# An antibody Fv against a Bacillota MpsC domain protein

The target was a Na+-translocating membrane potential-generating system MpsC domain-containing protein from Bacillota, possibly just one domain of it.

Target sequence: MKHPGQMVSAEQLIERQIARLIKENIGKGPVSTEVKITEDLVVCCFEGYLTKAEELIIGSGYSEKIIEYRSRYVTQCISEIETILKEILNRKIKSFFPSWIPEKNLACWTIFLD

Starting Fv: VH: QVQLQESGPGLVKPSETLSLTCTVSGFSDSDYSIHWVRQAPGKGLEWLGVIDLDGETDYNTPFTSRLTISVDTSKNQFSLKLSSVTAADTAVYYCARSKYLPLDHWGQGTLVTVSS VL: EIVLTQSPDFQSVTPKEKVTITCRASQSVINLLHWYQQKPDQSPKLLIKHASALQSGIPSRFSGSGSGTDFTLTINSLEAEDAATYYCQQALVAPLTFGQGTKLEIK

Here is the predicted structure of the unmutated complex.
């Protein structure tokens, strides 16, 4: 669970910018975003990212379709994500690995930095 | 072009509240934050806290009970209030800007002396 | 919180010499370390961001290097106007912290 009002660290700035990006591109942002930065790795974890429409179809066995759609959308956003990382970390993306658990409304992106 | 100016009373009595204003001009960006940093005479720099344009704040741990940072975007003014001051709060107080990057613009600083 | 320890605390230097100031972090700050210069009676000024990126308007005699826990600010050919106190600062996690400062004086 993230703390409201924390805006000072690189992790917090990336959390805000990525959440904003998701909201702009999908129409709804995650309820919470947590970012951890190591030497060459950024891990972004999201809770509560599903839209109302997506929540309705999970019970009918459409989790794999949600994962496919979300992964396609993130792929289209990689350059915008990289711009955020360049501005805050002065780093580029080497590799990007999104993971999704729609049944739990959880996701985690693993980003390797160049 | 970008300018920050601190203002406020130079002398504050112990146990009272220190109140400062940072007036910002020359910004065209829609997303930045203002940090407050102080420097006791002859000493180093101490980060106090930060506020963004949405009013979200974060404070250095020793100050969480005494420090309030606020913003009035209609006046481009940022305020700092530090309650229950002692002589240890005597310092030059700076406001400084950050947009995604380190503190790239600083005000001139204003000396506040806490004296009984 | 992350403690930054600079070395040396004070150095008397001759113009045209190469000067090296170090900053050690108590834990990794990756490349999120910035350097500031503060001349007497002035506010701090950003010199180096992200350990090694020179801020616009800063002379090329200043450079920064390092990552993780060990960082260096170098002034390749010191000028009289470089007499100042230099601070490193980490921006990886809150609270933001500064080194204790390194004061350079000109002989």
């Amino acid at each position: 669970m993230k703390h409201p009002g924390q805006m000072v660290s690189a992790e917090q700035l990336i959390e805000r910018q990525i959440a904003r990006l998701i909201k702009e591109n999908i129409g709804k942002g995650p309820v919470s975003t947590e970012v951890k930065i190591t030497e060459d790795l950024v891990v972004c974890c999201f809770e509560g990212y599903l839209t109302k429409a997506e929540e309705l179809i999970i019970g009918s066995g459409y989790s794999e379709k949600i994962i496919e759609y979300r992964s396609r959308y993130v792929t289209q956003c990689i350059s915008e994500i990289e711009t955020i990382l360049k501005e805050i970390l002065n780093r580029k993306i080497k590799s990007f690995f999104p993971s999704w658990i729609p049944e739990k409304n959880l996701a985690c992106w693993t980003i390797f930095l160049d | 072009q970008v300018q920050l100016q601190e203002s406020g009373p130079g002398l504050v009595k112990p146990s009272e509240t220190l109140s400062l204003t940072c007036t910002v001009s020359g910004f065209s960006d829609s997303d930045y934050s203002i940090h407050w940093v102080r420097q006791a005479p002859g000493k180093g720099l101490e980060w106090l806290g930060v506020i963004d344009l949405d009013g979200e704040t974060d404070y250095n741990t020793p100050f969480t009970s005494r420090l309030t940072i606020s913003v009035d975007t209609s006046k481009n003014q940022f305020s700092l209030k530090l309650s229950s001051v002692t002589a240890a709060d005597t310092a030059v107080y700076y406001c400084a800007r950050s947009k995604y990057l380190p503190l790239d613009h600083w005000g001139q600083g204003t000396l506040v002396t806490v004296s009984s | 919180e992350i403690v930054l320890t600079q070395s040396p605390d004070f150095q008397s230097v001759t113009p045209k010499e190469k000067v090296t100031i170090t900053c050690r972090a108590s834990q990794s700050v990756i490349n999120l370390l910035h350097w500031y210069q503060q001349k007497p009676d002035q506010s701090p000024k950003l010199l180096i961001k992200h350990a090694s990126a020179l801020q616009s308007g800063i002379p090329s005699r200043f450079s920064g290097s390092g990552s993780g826990t060990d960082f260096t600010l170098t002034i390749n050919s010191l000028e009289a106007e470089d007499a100042a106190t230099y601070y490193c600062q980490q921006a990886l996690v809150a609270p933001l912290t500064f080194g204790q400062g390194t004061k350079l004086e000109i002989k």

Numbering runs sequentially along each chain, not by an antibody scheme. All structures and all changes in binding described here were computed, not measured.

The site comprised the target's G5–S9 loop, the helix from A10 to R20, a strand and loop at I37–E39, and a helix end and loop at K86–R91. Initially, the heavy chain covered much of the first loop and set acidic side chains against target R16 and R20. The light chain met target I37–E39 and hydrogen-bonded to the backbone of A10, I88 and L89.

## Around target E87–L89

The first step combined heavy-chain Y100N with light-chain S28V and L32P, and what it did was sharply reduce predicted binding. Heavy-chain Y100 had rested against target Q17, E87 and I88, and light-chain L32 against L89, while light-chain S28 only grazed E39. No reliable pose emerged, so lost aromatic packing and a proline-distorted loop were only possible causes.

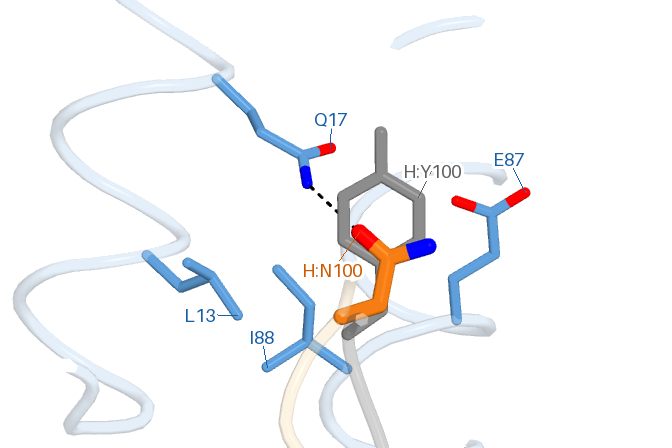
Heavy-chain Y100N, with the old side chain in gray, the new one in orange, and target L13, Q17, E87 and I88 in blue. These views use one predicted model apiece and draw its polar contacts as dashes; some don't hold up in repeat predictions, and the text doesn't count them.

Next came heavy-chain L101R with light-chain I30M and A94L: predicted binding went far down against the starting design. Light-chain I30 had covered target I37–E39, whereas the other two residues made only glancing contacts. The variant could not be placed with confidence, leaving the cause unresolved.

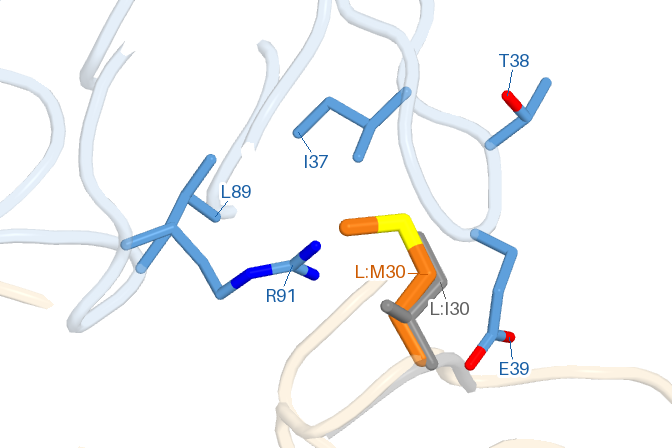
Light-chain I30M, laid onto the earlier design's pose, near target I37–E39, L89 and R91.

With heavy-chain V50Q and light-chain N31T and L32D in place, modelled binding was much weaker than at the start. Heavy-chain V50 had touched target V8, light-chain N31 had hydrogen-bonded to the L89 backbone, and light-chain L32 had leaned on that same leucine. Polar groups plausibly suited these greasy spots poorly, though there was no dependable pose to check.

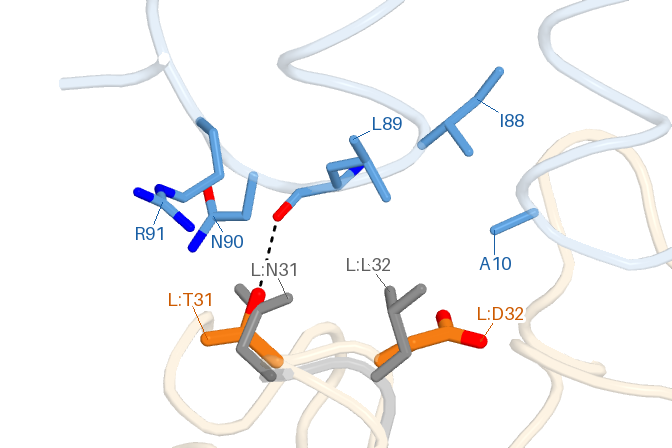
Light-chain N31T and L32D beside target A10 and I88–R91.

Heavy-chain Y100K, alone on the starting design, was unfavorable for predicted binding. The lysine made a salt bridge with target E87 but gave up the tyrosine's contacts with Q17 and I88. A broad ring was apparently worth more here than a charge pair.

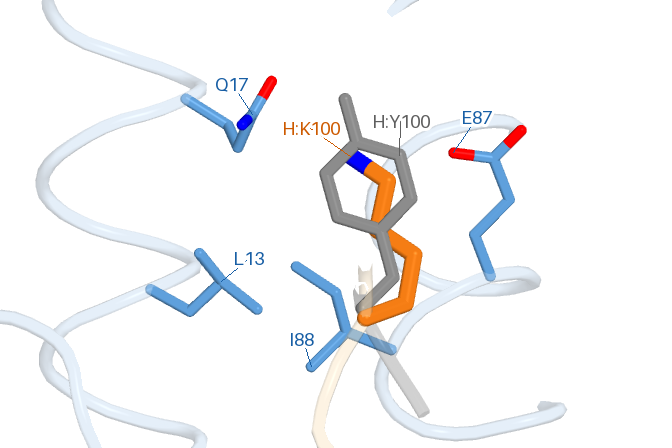
Heavy-chain Y100K among target L13, Q17, E87 and I88.

## Along the target's N-terminal loop

The light-chain L92F variant was a better predicted binder than the starting design and was carried forward. The leucine had contacted target I37 and shared a backbone hydrogen bond with A10; the phenylalanine only brushed S9–E11 and I37. Light-chain S67 gained a hydrogen bond to target E39, but the local contacts did not explain the improvement.

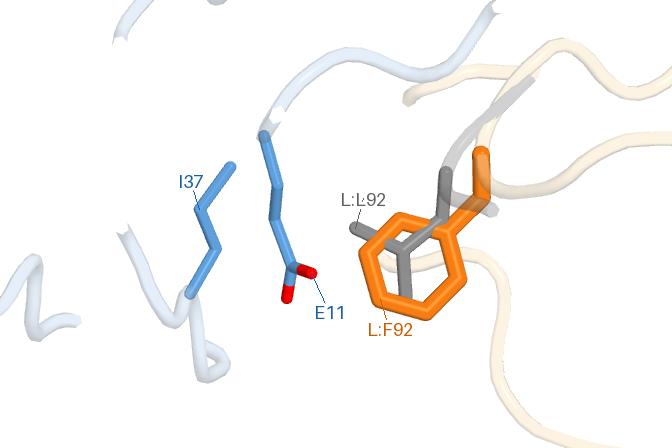
Light-chain L92F near target E11 and I37.

Then heavy-chain D58Y with light-chain A94D, versus the best design so far: the variant was predicted to bind more weakly. Heavy-chain D58 had hydrogen-bonded to the backbone of target M7 and V8, whereas tyrosine merely skimmed G5 and Q6. Light-chain residue 94 shifted from target M7 to V8. Losing the carboxylate's hold on the backbone was a likely cost, though neither replacement was tested alone.

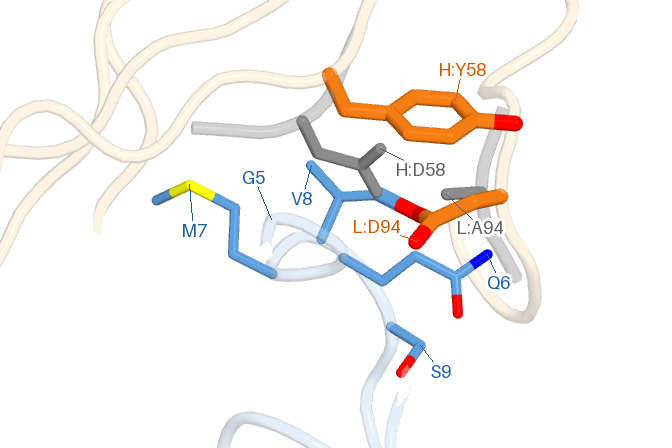
Heavy-chain D58Y and light-chain A94D along target G5–S9.

What heavy-chain D58V and light-chain I30M and L32M did together was lower computed binding. The methionines kept the old contacts, and light-chain M32 added target I88. The valine, unable to form side-chain hydrogen bonds, retained only target Q6, and heavy-chain V50 lost V8. A new salt bridge from heavy-chain D54 to target R20 evidently did not compensate.

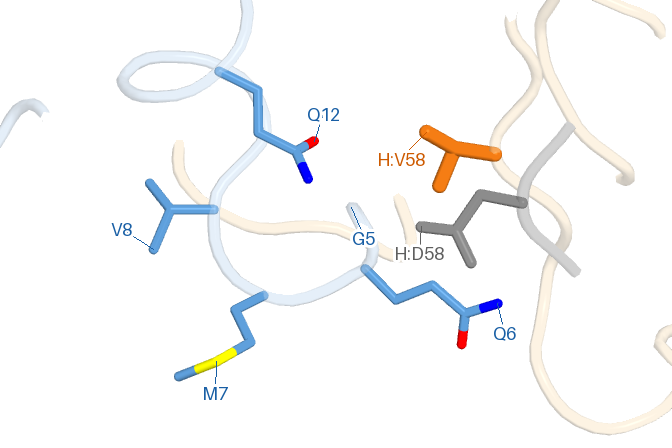
Heavy-chain D58V with target G5–V8 and Q12.

For light-chain L32M, H50Q and A94Y, predicted binding was down against the best design so far. The methionine reached more of the target, the glutamine traded L89 packing for a hydrogen bond to the E87 backbone, and the tyrosine lay against S9. New backbone bonds formed to target S9, but heavy-chain V50 and D58 lost their packing with V8 and Q6, and light-chain S67 lost E39. The local gains may have come at the expense of the overall fit.

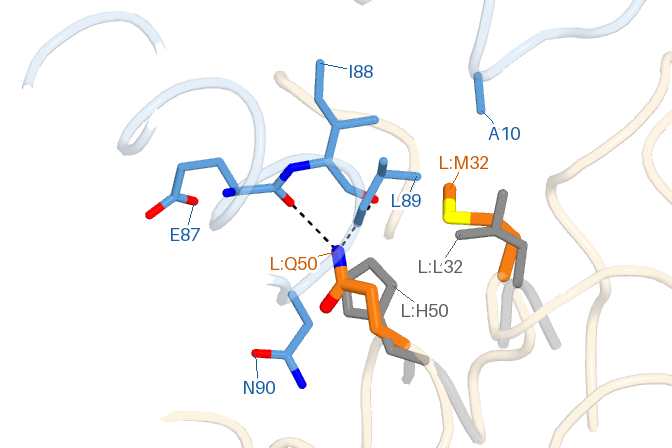
Light-chain H50Q and L32M beside target A10 and E87–N90.

With heavy-chain D58E in place, modelled binding was about the same, and the replacement was not kept at this step. The longer acid preserved the hydrogen bond to the target M7 backbone, lost the one to V8, and moved its packing to G5. One such bond seemed sufficient.

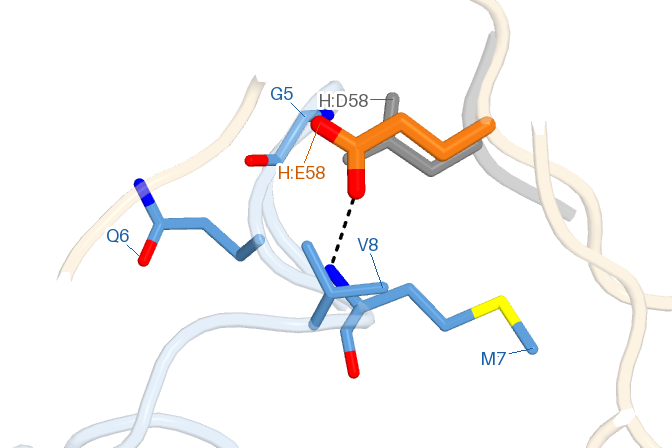
Heavy-chain D58E along target G5–V8.

Pairing heavy-chain S33F with D58E was favorable for predicted binding, and both were kept. The serine had made no lasting contact, whereas the phenylalanine lay against target M7, V8, L13 and R16. The glutamate again held the target M7 backbone, and heavy-chain D31 gained a salt bridge to R16. Since D58E alone had been neutral, the gain probably came from the ring covering this largely hydrophobic patch.

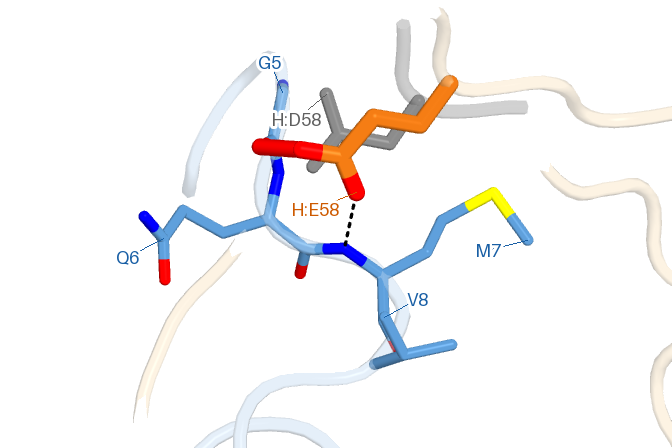
Heavy-chain D58E beside target G5, Q6, M7 and V8.

## The two helices and their flanks

The variant with light-chain L32I, H50L and F92L was a far worse predicted binder than the best design so far. Leucine at light-chain 50 still packed against the target but lost the histidine's hydrogen bond to the I88 backbone, and the isoleucine scarcely reached L89. The backbone bond to target A10, which light-chain F92 had by then recovered, also disappeared. Any of these losses could have contributed.

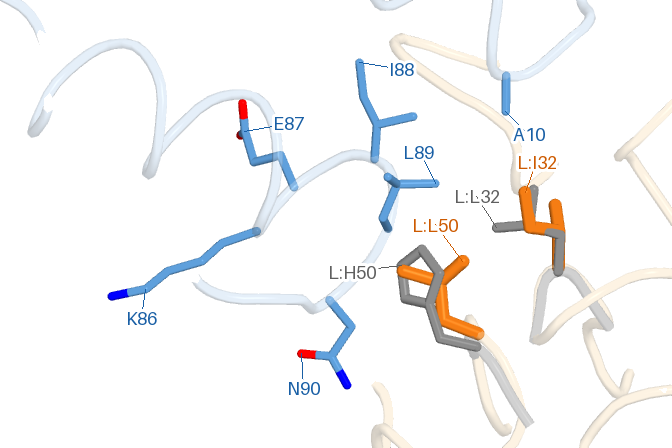
Light-chain H50L and L32I near target A10 and K86–N90.

So, heavy-chain D52N versus the best design so far: the variant bound tighter in the model and took its place. The asparagine kept contact with target M7 but gave up the salt bridge to R16. That arginine paired with heavy-chain E56 instead, leaving heavy-chain D31 and F33 as well. Removing one charge from a crowd of acids may have eased repulsion or the cost of burial.

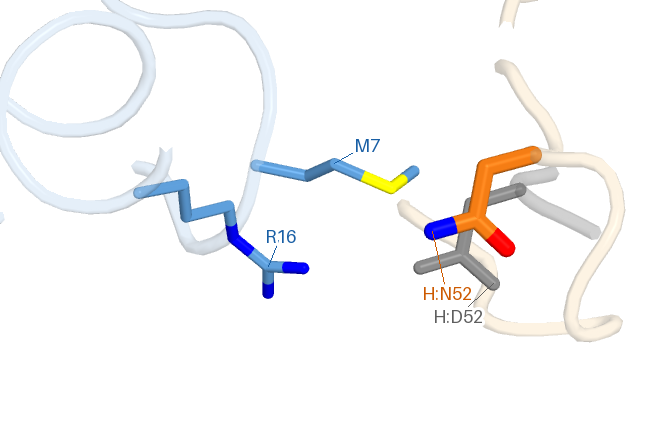
Heavy-chain D52N with target M7 and R16.

The effect of heavy-chain V50E and Y100R with light-chain A53K was to cut predicted binding severely. Charges replaced a valine that had contacted target M7 and V8, a tyrosine spanning Q17, E87 and I88, and an alanine just reaching N90. Disrupted nonpolar packing was a reasonable suspicion, but the pose was too uncertain to confirm it.

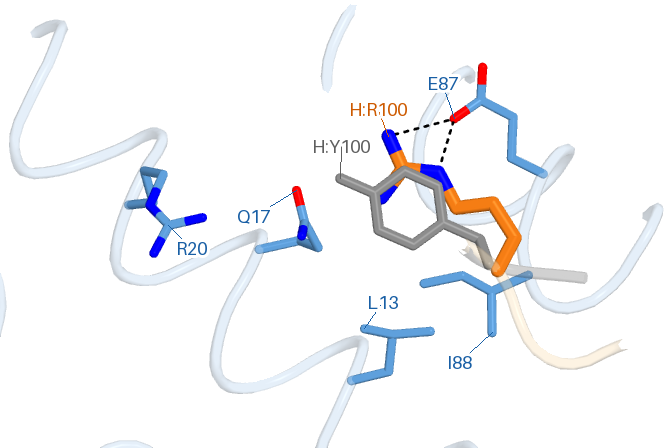
Heavy-chain Y100R among target L13, Q17, R20, E87 and I88.

Heavy-chain L101G with light-chain A53V and Q55E came next: predicted binding went up, and all three were retained. The glycine only grazed target L13, the valine stayed marginal at N90, and light-chain position 55 had no persistent contact before or after. Heavy-chain D31 regained its salt bridge to target R16, while heavy-chain Y100 lost Q17. These contacts offered no clear explanation, and no single replacement could be credited.

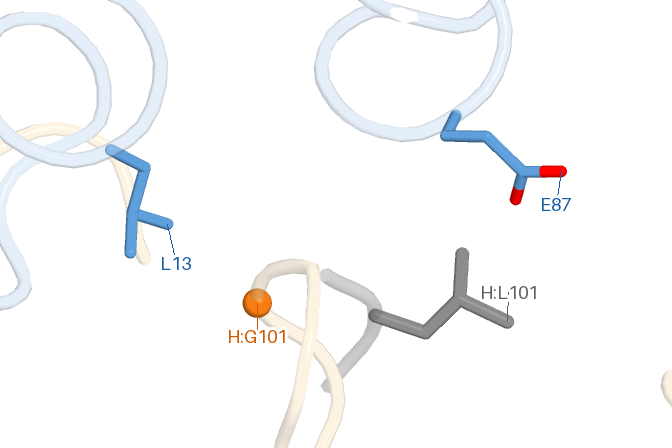
Heavy-chain L101G near target L13 and E87.

## CDR-H2 and its neighbors

With heavy-chain E58V and Y100L and light-chain A94S in place, computed binding was much weaker than for the best design so far. The leucine covered target Q17, E87 and I88, and light-chain residue 94 switched its hydrogen bonding from S9 to G5 and Q6. However, heavy-chain position 58 lost its bond to the target M7 backbone, and light-chain F92 its bond to A10. Those losses, or the missing ring, may have outweighed the new contacts.

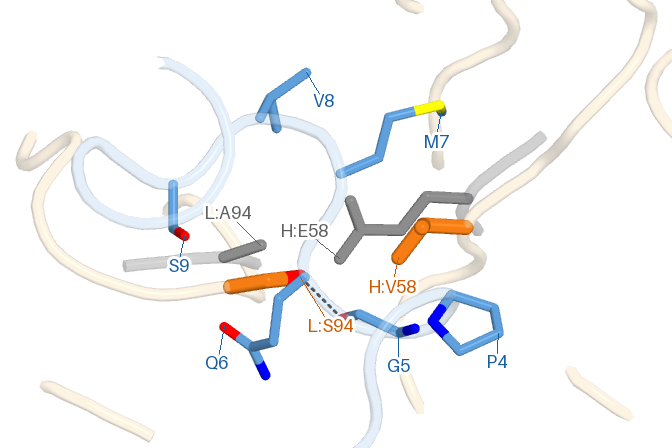
Heavy-chain E58V and light-chain A94S along target P4–S9.

Heavy-chain D54T was neutral for predicted binding and was not adopted. The aspartate had hardly reached target R16 and the threonine made no steady contact, consistent with a peripheral position.

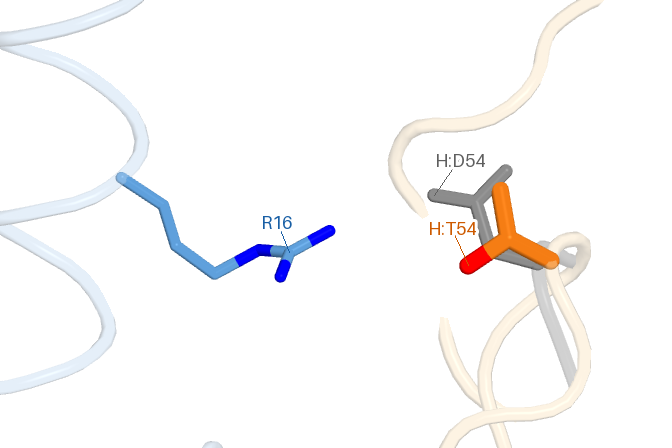
Heavy-chain D54T near target R16.

## The whole interface

The best design overall carried heavy-chain S33F, D52N, D58E and L101G with light-chain A53V, Q55E and L92F. It was predicted to bind far better than the starting Fv, with a confidently modelled interface.

Final Fv: VH: QVQLQESGPGLVKPSETLSLTCTVSGFSDSDYFIHWVRQAPGKGLEWLGVINLDGETEYNTPFTSRLTISVDTSKNQFSLKLSSVTAADTAVYYCARSKYGPLDHWGQGTLVTVSS VL: EIVLTQSPDFQSVTPKEKVTITCRASQSVINLLHWYQQKPDQSPKLLIKHASVLESGIPSRFSGSGSGTDFTLTINSLEAEDAATYYCQQAFVAPLTFGQGTKLEIK

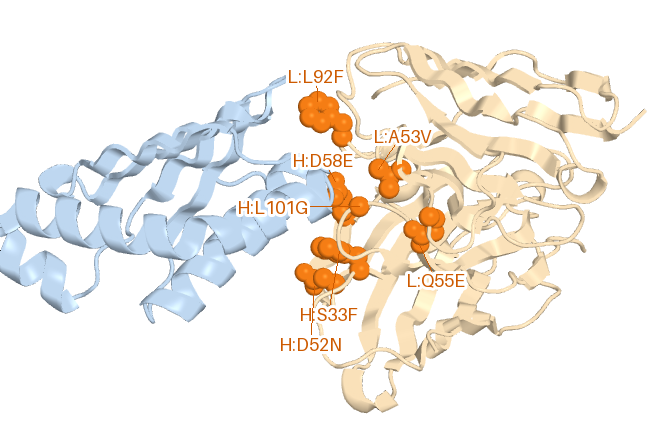
The final complex, with the target in pale blue, the binder in pale orange, and side chains that differ from the start as orange spheres.

The predictions favored nonpolar cover for target M7, V8 and L13, supplied by phenylalanine at heavy-chain 33 alongside heavy-chain V50 and light-chain L96. Nearby, they favored either acid at heavy-chain 58 to hold the target M7 backbone, and neutral asparagine over aspartate at heavy-chain 52. At light-chain 92, beside target A10 and I37, phenylalanine was preferred to leucine.

Around target E87–N90, the favored arrangement kept tyrosine at heavy-chain 100, leucine at light-chain 32, and the hydrogen-bonding light-chain N31 and H50. The changes to avoid were removing that tyrosine or leucine, putting polar side chains at heavy-chain 50, and giving up the acid at heavy-chain 58. Apart from heavy-chain Y100K, those cautions rested on predictions for combined replacements, so each position's share remained uncertain.